Mutating an antibody Fv against a putative Se/S carrier protein-like domain

The target is a putative Se/S carrier protein-like domain-containing protein from Desulfosporosinus orientis: MQKEIIFTFYNTNHVIAAVEVLIKGDVPVKVMSIPSAISAGCGLCLRVMPENLTRAFEAFAGNQVAVQQVFFTEGGQYTAI

The starting Fv, numbered sequentially along each chain, is: VH: QVQLVQSGAEVKKPGSSVKVSCKASGGSISDSPFSWVRQAPGQGLEWMGWIDPSDDSRNYAQKFQGRVIITADESSNTAYMELNSLKSEDTAVYYCAKDLDDNGGWIKSGSFLAFGIWGQGTMVTVSS VL: DIVLTQTPLSLPVSLGDQASISCRSSQSVLRSKGATSLHWYLQKPGQSPKLLIYKVSNRASGVPDRFSGSGSGTDFTLKISRVEAEDLGVYFCSQDLAGISTTFGAGTKLELK

Here is the predicted structure of the unmutated complex.
């Protein structure tokens, strides 16, 4: 599995806002159902490539999007960061 | 030139499960997301969820969350949809479909989910 | 949770007529940088749906130019300049919310008078 970054959110409205912010910033994003290994406030999460982590944080900060947790994923394992 | 061929019709009892297969030929199932859409007799279309077979990421429609499992097997080039705890209202034709956009489910400016290729449909009848 | 409302639900026509089908969304489907994920399908009796128009106005491969799509914001239209017998069936609009969810309109049946 590729190394990727997972953002979790408090509710679905926060996910929608986050996706729109990332699209506006030209940050590729994948929406997916939360993996069973992760406990989060809503059933959806966002996935980005590691090289886009800084761009994603800048986009969220510049648009006041609240992120719940951030995970690093590698080989099917999830590590909170 | 990708073609999708689905498994045959099934008759099920309430409370049971069904697993429908969708085999691709002429292309890889990993090229774009694979969706399942159903249609009850005389009714409209209802999206159930998608899978990206390249990394096994999945997204289920809220109505089916907890009852649907969408999987893929790249070695057989086949996707599957399993629906559990069947009810009479689950009687429908179930379609698999491939997204026209081959970004592997990654969303960018201009990305969209438009189903360019459809399987022939699988009738699932739930009756006691 | 986007609801797509199609009008009319049934559209009786004579062959050669112009036909117009409306799809209205409960929220704007326009994305950042102008991308709009509003699509049209035709389902003929006993067949799978077939993609006609994607992203409002782009014809899918093999779709005749008598089909055209237009609209923005919440209001979208599919037009058929001269209805032919092979155009009869049920037309569905759909939207995808940036991969989060996909919904379909209830359909418009194009049928002979």
């Amino acid at each position: 599995m590729q190394k990727e970054i997972i953002f979790t959110f408090y509710n679905t409205n926060h996910v929608i806002a986050a996706v729109e912010v990332l699209i506006k910033g030209d940050v590729p994003v994948k929406v997916m159902s939360i993996p069973s290994a992760i406990s989060a406030g809503c059933g959806l999460c966002l996935r980005v490539m590691p090289e886009n982590l800084t761009r994603a944080f800048e986009a969220f900060a510049g648009n006041q999007v609240a992120v719940q947790q951030v995970f690093f994923t590698e080989g099917g394992q999830y590590t909170a960061i | 030139q990708v073609q999708l061929v689905q498994s045959g019709a099934e008759v099920k009892k309430p409370g049971s499960s069904v697993k429908v297969s969708c085999k691709a030929s002429g292309g890889s199932i990993s090229d774009s997301p694979f969706s399942w859409v159903r249609q009850a007799p005389g009714q409209g279309l209802e999206w159930m969820g998608w899978i990206d077979p390249s990394d096994d990421s999945r997204n289920y429609a809220q109505k089916f969350q907890g009852r649907v499992i969408i999987t893929a097997d790249e070695s057989s080039n086949t996707a599957y949809m399993e629906l559990n705890s069947l009810k009479s209202e689950d009687t429908a034709v179930y379609y698999c479909a491939k997204d026209l956009d081959d970004n592997g489910g990654w969303i960018k400016s201009g990305s969209f989910l438009a189903f360019g290729i459809w399987g022939q449909g699988t009738m699932v009848t739930v009756s006691s | 949770d986007i609801v797509l409302t199609q009008t009319p639900l049934s559209l009786p026509v004579s062959l050669g007529d112009q036909a117009s089908i409306s799809c209205r969304s409960s929220q704007s489907v326009l994305r950042s940088k102008g991308a709009t994920s509003l699509h049209w399908y035709l389902q003929k009796p006993g067949q799978s749906p077939k993609l006609l128009i994607y992203k409002v106005s782009n014809r899918a491969s093999g779709v005749p130019d008598r089909f055209s799509g237009s609209g923005s914001g919440t209001d979208f239209t599919l037009k058929i300049s001269r209805v032919e017998a092979e155009d009869l069936g049920v037309y569905f609009c759909s939207q995808d919310l940036a991969g989060i969810s996909t919904t379909f309109g209830a359909g418009t049946k194009l049928e002979l008078k």

Every structure and outcome here comes from computational prediction, and none from an assay.

Trial 1 makes heavy-chain S57G, R58K and S109F. S57 hydrogen-bonds to target K30, R58 pairs backbones with target S33, and S109 grazes target I23 and D26. Is the starting design's predicted affinity left intact?

Result: Yes, it is about the same, and the starting design remains the incumbent. G57 loses the K30 bond, K58 keeps the backbone pairing, and F109 rests against D26. Gains and losses may cancel.

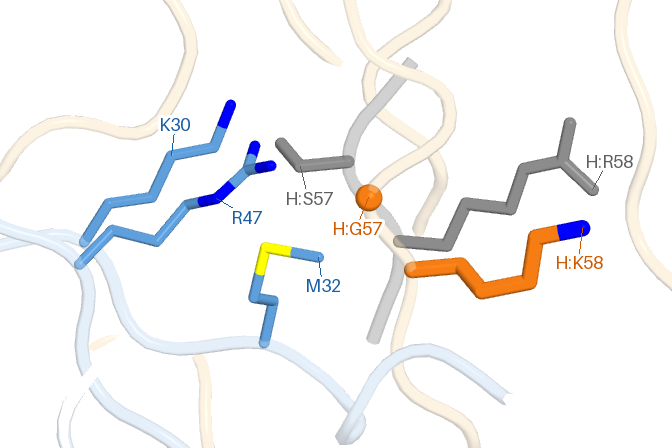
Heavy-chain R58K and S57G near target K30, M32 and R47, with old side chains gray, new ones orange and target residues blue. Each close-up shows one of several predicted models, with close polar atoms joined by dashes; only those that persist from model to model count as bonds in the text.

Trial 2 makes heavy-chain D52E and light-chain L97Y. D52 forms a salt bridge with target K30, and L97 lies against target I16. Do they loosen the predicted hold?

Result: No, the hold is essentially unaffected, and the incumbent stays. The longer E52 loses the bridge, while Y97 keeps I16 and hydrogen-bonds to target E20, perhaps compensating.

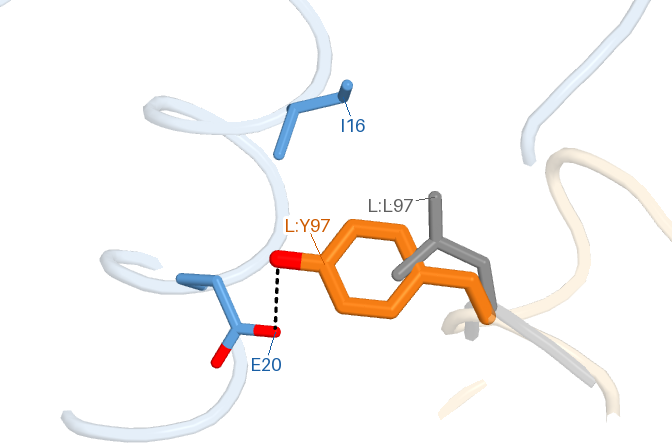
Light-chain L97Y with target I16 and E20.

Trial 3 makes heavy-chain D55L and S57F. D55 bridges target K30 and R47, close to the like-charged target E4, and S57 bonds to K30. Does the variant retain less predicted affinity than the incumbent?

Result: Yes, it retains less and is dropped. No reliable pose emerges, but hydrophobic side chains probably suit this charged patch poorly.

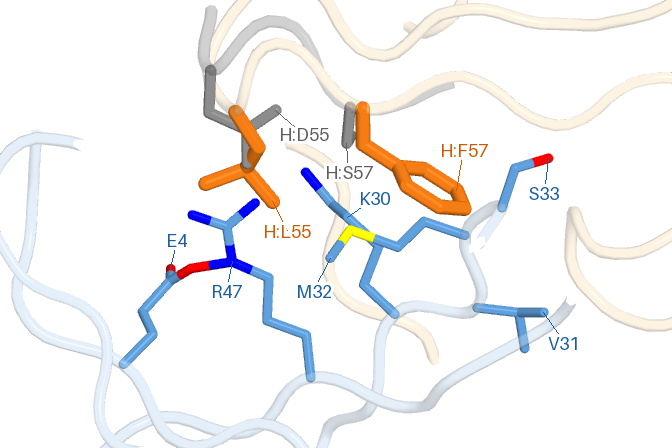
Heavy-chain S57F and D55L, overlaid on the earlier pose, near target E4, K30 and R47.

Trial 4 makes heavy-chain W106D and S109V. W106 lies across target E4, P28, V29, K30, R47, V48 and M49, while S109 makes only glancing contact. Does predicted affinity survive intact?

Result: No, it drops, and the incumbent stays. The pose is uncertain. A small acid cannot cover the surface an indole ring does, making W106D the likelier cause.

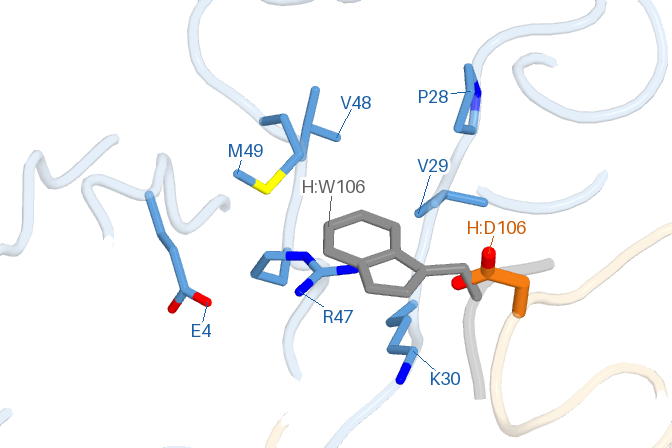
Heavy-chain W106D among target P28, V29, K30, R47 and M49.

Trial 5 makes heavy-chain R58T and N59Q. R58 pairs backbones with target S33, and N59 brushes target V31, S33 and L44. Do they reduce the modelled hold?

Result: No, it becomes firmer, and this variant is the new incumbent. T58 keeps the pairing, Q59 also brushes target M32, and light-chain R31 now meets target E20. Other contacts are lost, so the cause is unclear.

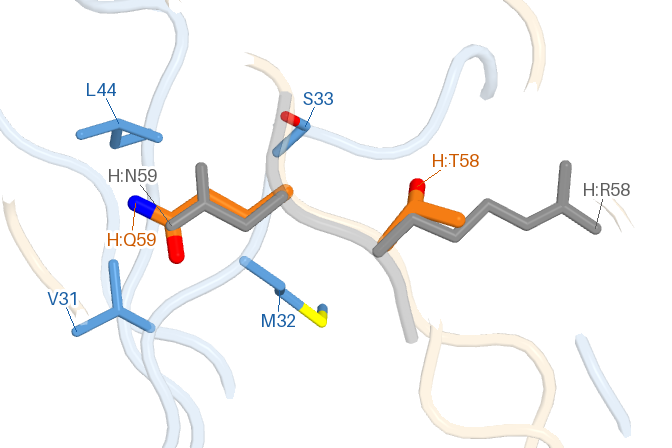
Heavy-chain N59Q and R58T beside target V31, M32, S33 and L44.

Trial 6 makes heavy-chain W106A and I107V. W106 covers the patch around target P28 and R47, while I107 touches target I23 and V29 and pairs backbones with V29. Is less affinity predicted than for the incumbent?

Result: Yes, far less, and the variant is dropped. The model finds no dependable pose. Both mutations shrink hydrophobic side chains, probably emptying the middle of the interface.

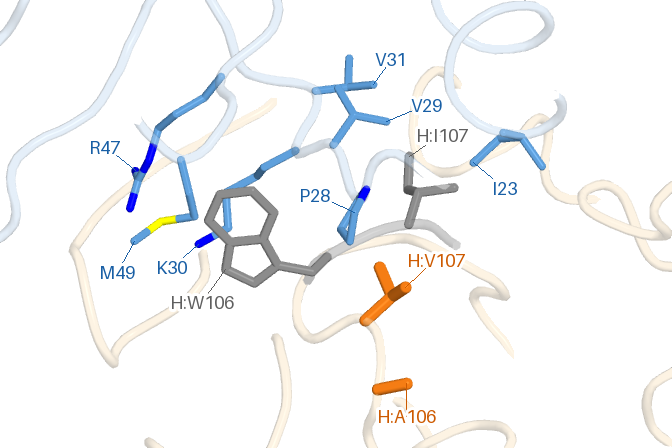
Heavy-chain W106A and I107V, overlaid on the earlier pose, near target I23, P28, V29 and R47.

Trial 7 makes heavy-chain T58Y and Q59Y. T58 pairs backbones with target S33, and Q59 skims target V31, M32, S33 and L44. Is predicted affinity preserved?

Result: Yes, it is about level, and the incumbent stays. Y58 keeps the pairing and leans on S33, and Y59 contacts V31 and L44, but heavy-chain Y60 loses its bond to S33. Arginine, lysine, threonine and tyrosine all appear tolerated at 58, as expected of a backbone contact.

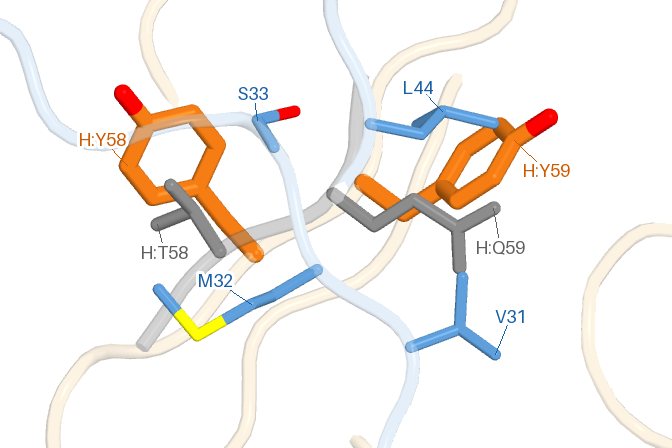
Heavy-chain Q59Y and T58Y beside target V31, S33 and L44.

Trial 8 makes heavy-chain S57G and G105D. S57 hydrogen-bonds to target K30, and G105 grazes target V29 and K30. Do they weaken the predicted hold?

Result: Yes, greatly, leaving no trustworthy pose, and the incumbent stays. S57G was tolerated in trial 1, so suspicion falls on G105D. The loop may need glycine's small size or flexibility there.

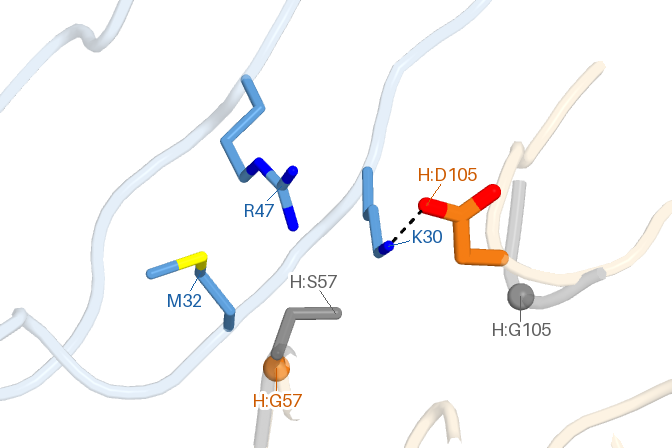
Heavy-chain G105D and S57G near target K30, M32 and R47.

Trial 9 makes heavy-chain S109D and light-chain D96S. S109 only brushes target I23, and D96 has no consistent target contact. Does the variant retain less predicted affinity?

Result: No, it holds far more and becomes the incumbent. Neither position gains a contact. Elsewhere, light-chain R31 makes a backbone hydrogen bond to target E20, light-chain S32 settles against E20, and heavy-chain D55 no longer sits by target E4. An indirect loop adjustment is plausible, but neither mutation can be credited alone.

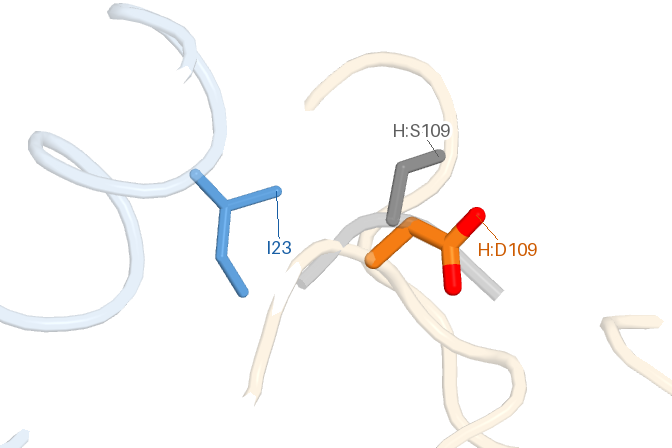
Heavy-chain S109D beside target I23.

Trial 10 makes heavy-chain F34Y and light-chain L97I. F34 has no regular target contact, and L97 lies against target I16. Does predicted affinity stay intact?

Result: Yes, it hardly changes, and the incumbent stays. Y34 remains off the target and I97 still meets I16, which seems to accept several bulky partners.

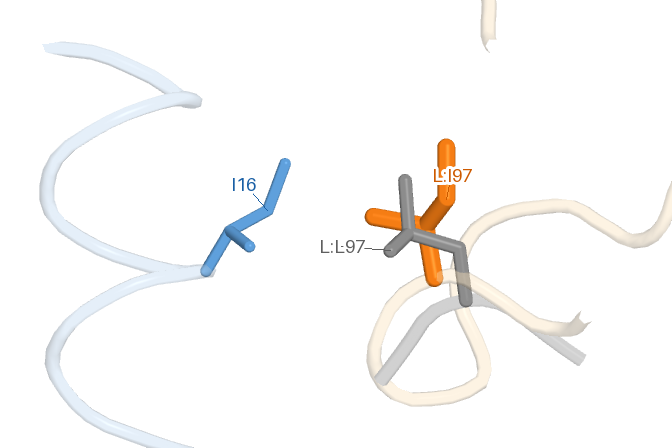
Light-chain L97I against target I16.

Trial 11 makes heavy-chain D55E and G104H. D55 bridges target K30 and R47, and G104's backbone bonds to K30. Is the modelled hold reduced?

Result: Yes, it is reduced, and the variant is dropped. Both bridges and the backbone bond persist, though light-chain R31 loses its bond to target E20. The local contacts do not explain the decline.

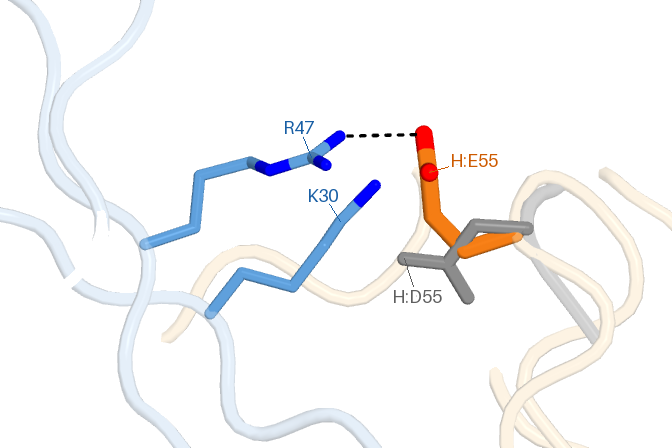
Heavy-chain D55E with target K30 and R47, the old binder overlaid on the new pose.

Trial 12 makes light-chain L30Y and A35P. L30 rests on target E20, and A35 on target I23. Does the variant keep less predicted affinity than the incumbent?

Result: Yes, it keeps less and is dropped. Both contacts vanish, along with light-chain R31's bond to E20. The ring or the rigid proline may unseat CDR-L1 from the target helix.

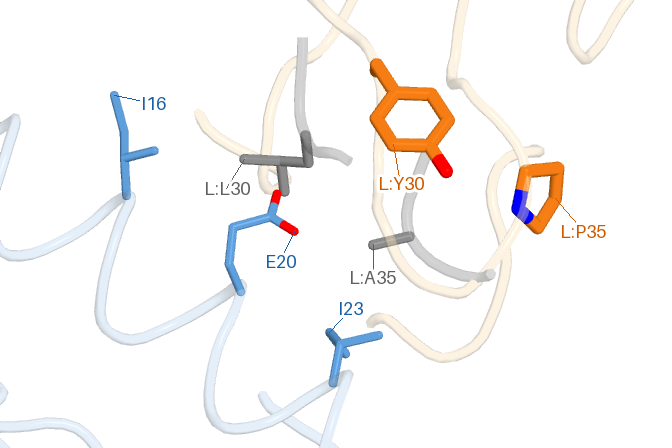
Light-chain L30Y and A35P near target I16, E20 and I23.

Trial 13 makes heavy-chain P53I and I107Y, plus light-chain T36I. Only I107 steadily touches the target, at I23 and V29. Do they leave predicted affinity intact?

Result: No, it drops sharply, and the incumbent stays. Y107 keeps those contacts, but light-chain R31 and S32 lose their bonds to target E20. Tyrosine's bulk may displace CDR-L1, though the other mutations could contribute.

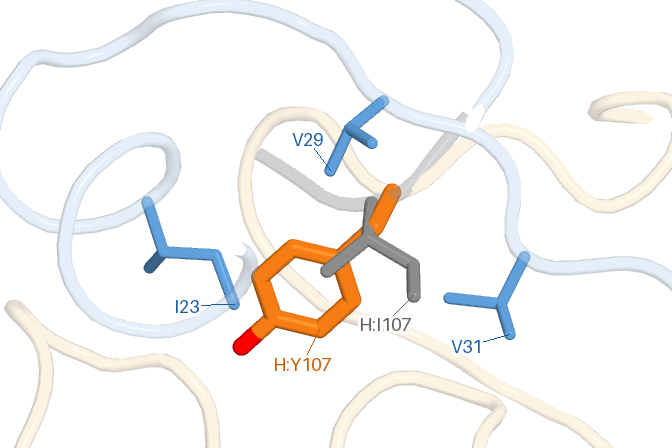
Heavy-chain I107Y with target I23, V29 and V31.

Trial 14 makes heavy-chain A114E and light-chain L97I. A114 has no stable target contact, and L97 touches target I16. Do they loosen the predicted hold?

Result: Yes, by a large margin, and the variant is dropped. I97 keeps its contact and was tolerated in trial 10, which implicates A114E. E114 stays off the target, so it may disturb CDR-H3 or the packing between the chains. CDR-L1 loses contacts with target E20 and I23.

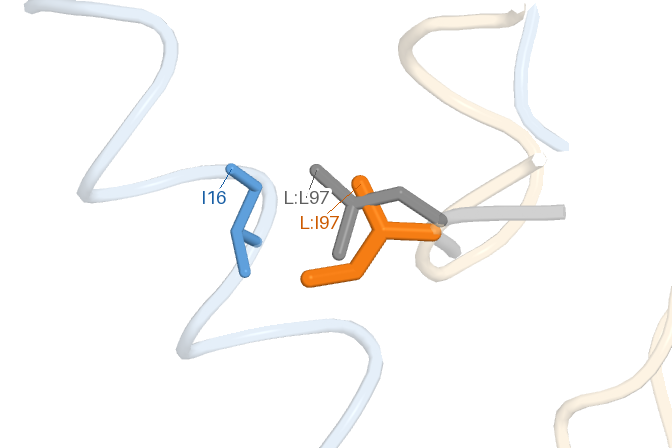
Light-chain L97I beside target I16.

Trial 15 makes light-chain L30Q and K33D. L30 rests on target E20, while K33 has no steady partner in the incumbent. Is less predicted affinity retained?

Result: Yes, it is lower, and the incumbent stays. D33 reaches target I23, but Q30 and its neighbors lose contacts with E20. As in trial 12, replacing the leucine may unsettle the loop, and the new acid may also suit this region poorly.

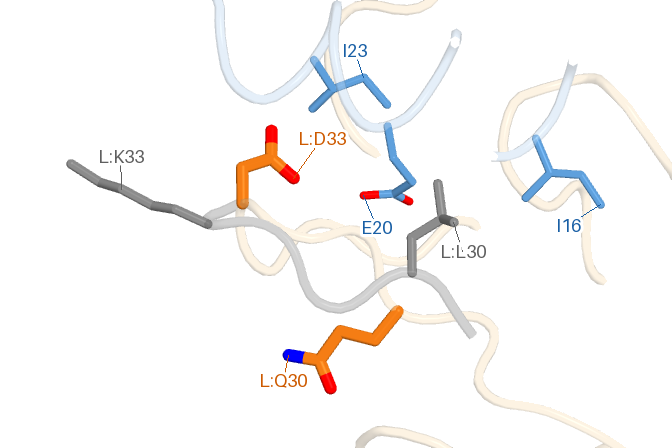
Light-chain K33D and L30Q near target I16, E20 and I23.

Trial 16 makes light-chain R31N and L38I. R31 has a backbone hydrogen bond to target E20, and L38 makes no consistent target contact. Is predicted affinity maintained?

Result: No, it drops, and the incumbent stays. N31 only skims E20 and target I23, while light-chain A35 and L97 lose their contacts. Either mutation could have shifted the light-chain loops.

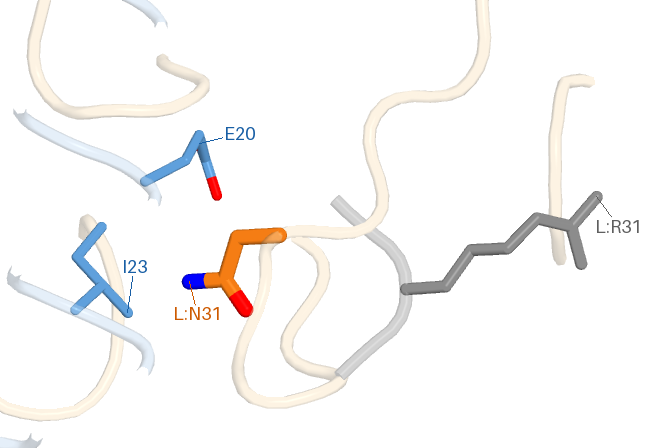
Light-chain R31N near target E20 and I23, the old binder overlaid on the new pose.

Trial 17 makes heavy-chain P33A with light-chain K33N and G34A. None of the old residues steadily touches the target. Do they reduce the modelled hold?

Result: No, it becomes firmer, and this variant is the new incumbent. The new residues also stay clear. Heavy-chain S57 regains its bond to target K30, while light-chain S32 loses contact with target E20. The contacts leave the gain unexplained, though loop shape may matter.

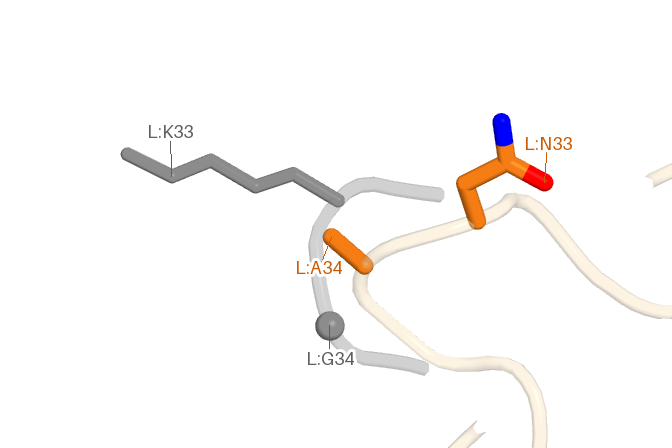
Light-chain K33N and G34A, the old binder overlaid on the new pose, with no target residue close enough to draw.

Trial 18 makes heavy-chain I107M and D109E. I107 touches target I23 and V29, and D109 grazes I23. Does the variant retain less predicted affinity?

Result: Yes, far less, and it is dropped. M107 keeps the contacts and adds target V19, while E109 still grazes I23, so contacts do not account for the loss. Isoleucine's branched shape or aspartate's shorter reach may be important.

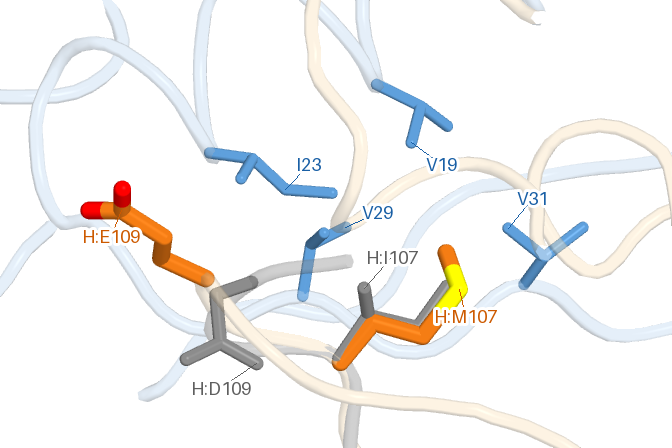
Heavy-chain I107M and D109E near target V19, I23, V29 and V31.

The best design comes from trial 17, with a confidently modelled interface and far better predicted binding than the start. It carries heavy-chain P33A, R58T, N59Q and S109D, and light-chain K33N, G34A and D96S: VH: QVQLVQSGAEVKKPGSSVKVSCKASGGSISDSAFSWVRQAPGQGLEWMGWIDPSDDSTQYAQKFQGRVIITADESSNTAYMELNSLKSEDTAVYYCAKDLDDNGGWIKDGSFLAFGIWGQGTMVTVSS VL: DIVLTQTPLSLPVSLGDQASISCRSSQSVLRSNAATSLHWYLQKPGQSPKLLIYKVSNRASGVPDRFSGSGSGTDFTLKISRVEAEDLGVYFCSQSLAGISTTFGAGTKLELK

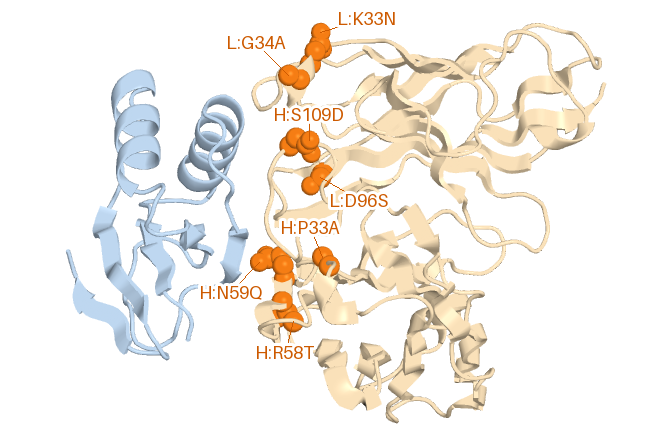
The final complex, with the target pale blue, the binder pale orange and side chains that differ from the start as orange spheres.

Against this target, the predictions favor a hydrophobic CDR-H3 center. Heavy-chain W106 spreads over the patch from target P28 to K30 and R47 to M49, and heavy-chain I107 meets target I23 and V29 while pairing backbones with V29. Target K30 and R47 call for acidic and polar partners, supplied by heavy-chain D52, D55 and S57. Target I16 suits the nonpolar light-chain L97, A98 and I100.

The predictions also favor keeping light-chain L30 and R31, and heavy-chain G105 and A114 small and uncharged. They disfavor replacing heavy-chain W106 or I107, or making heavy-chain 55 and 57 hydrophobic, although these lessons rest on combined mutations. Every predicted gain comes from positions with little or no side-chain contact, so the favored approach is to preserve the center and vary the loop residues around it.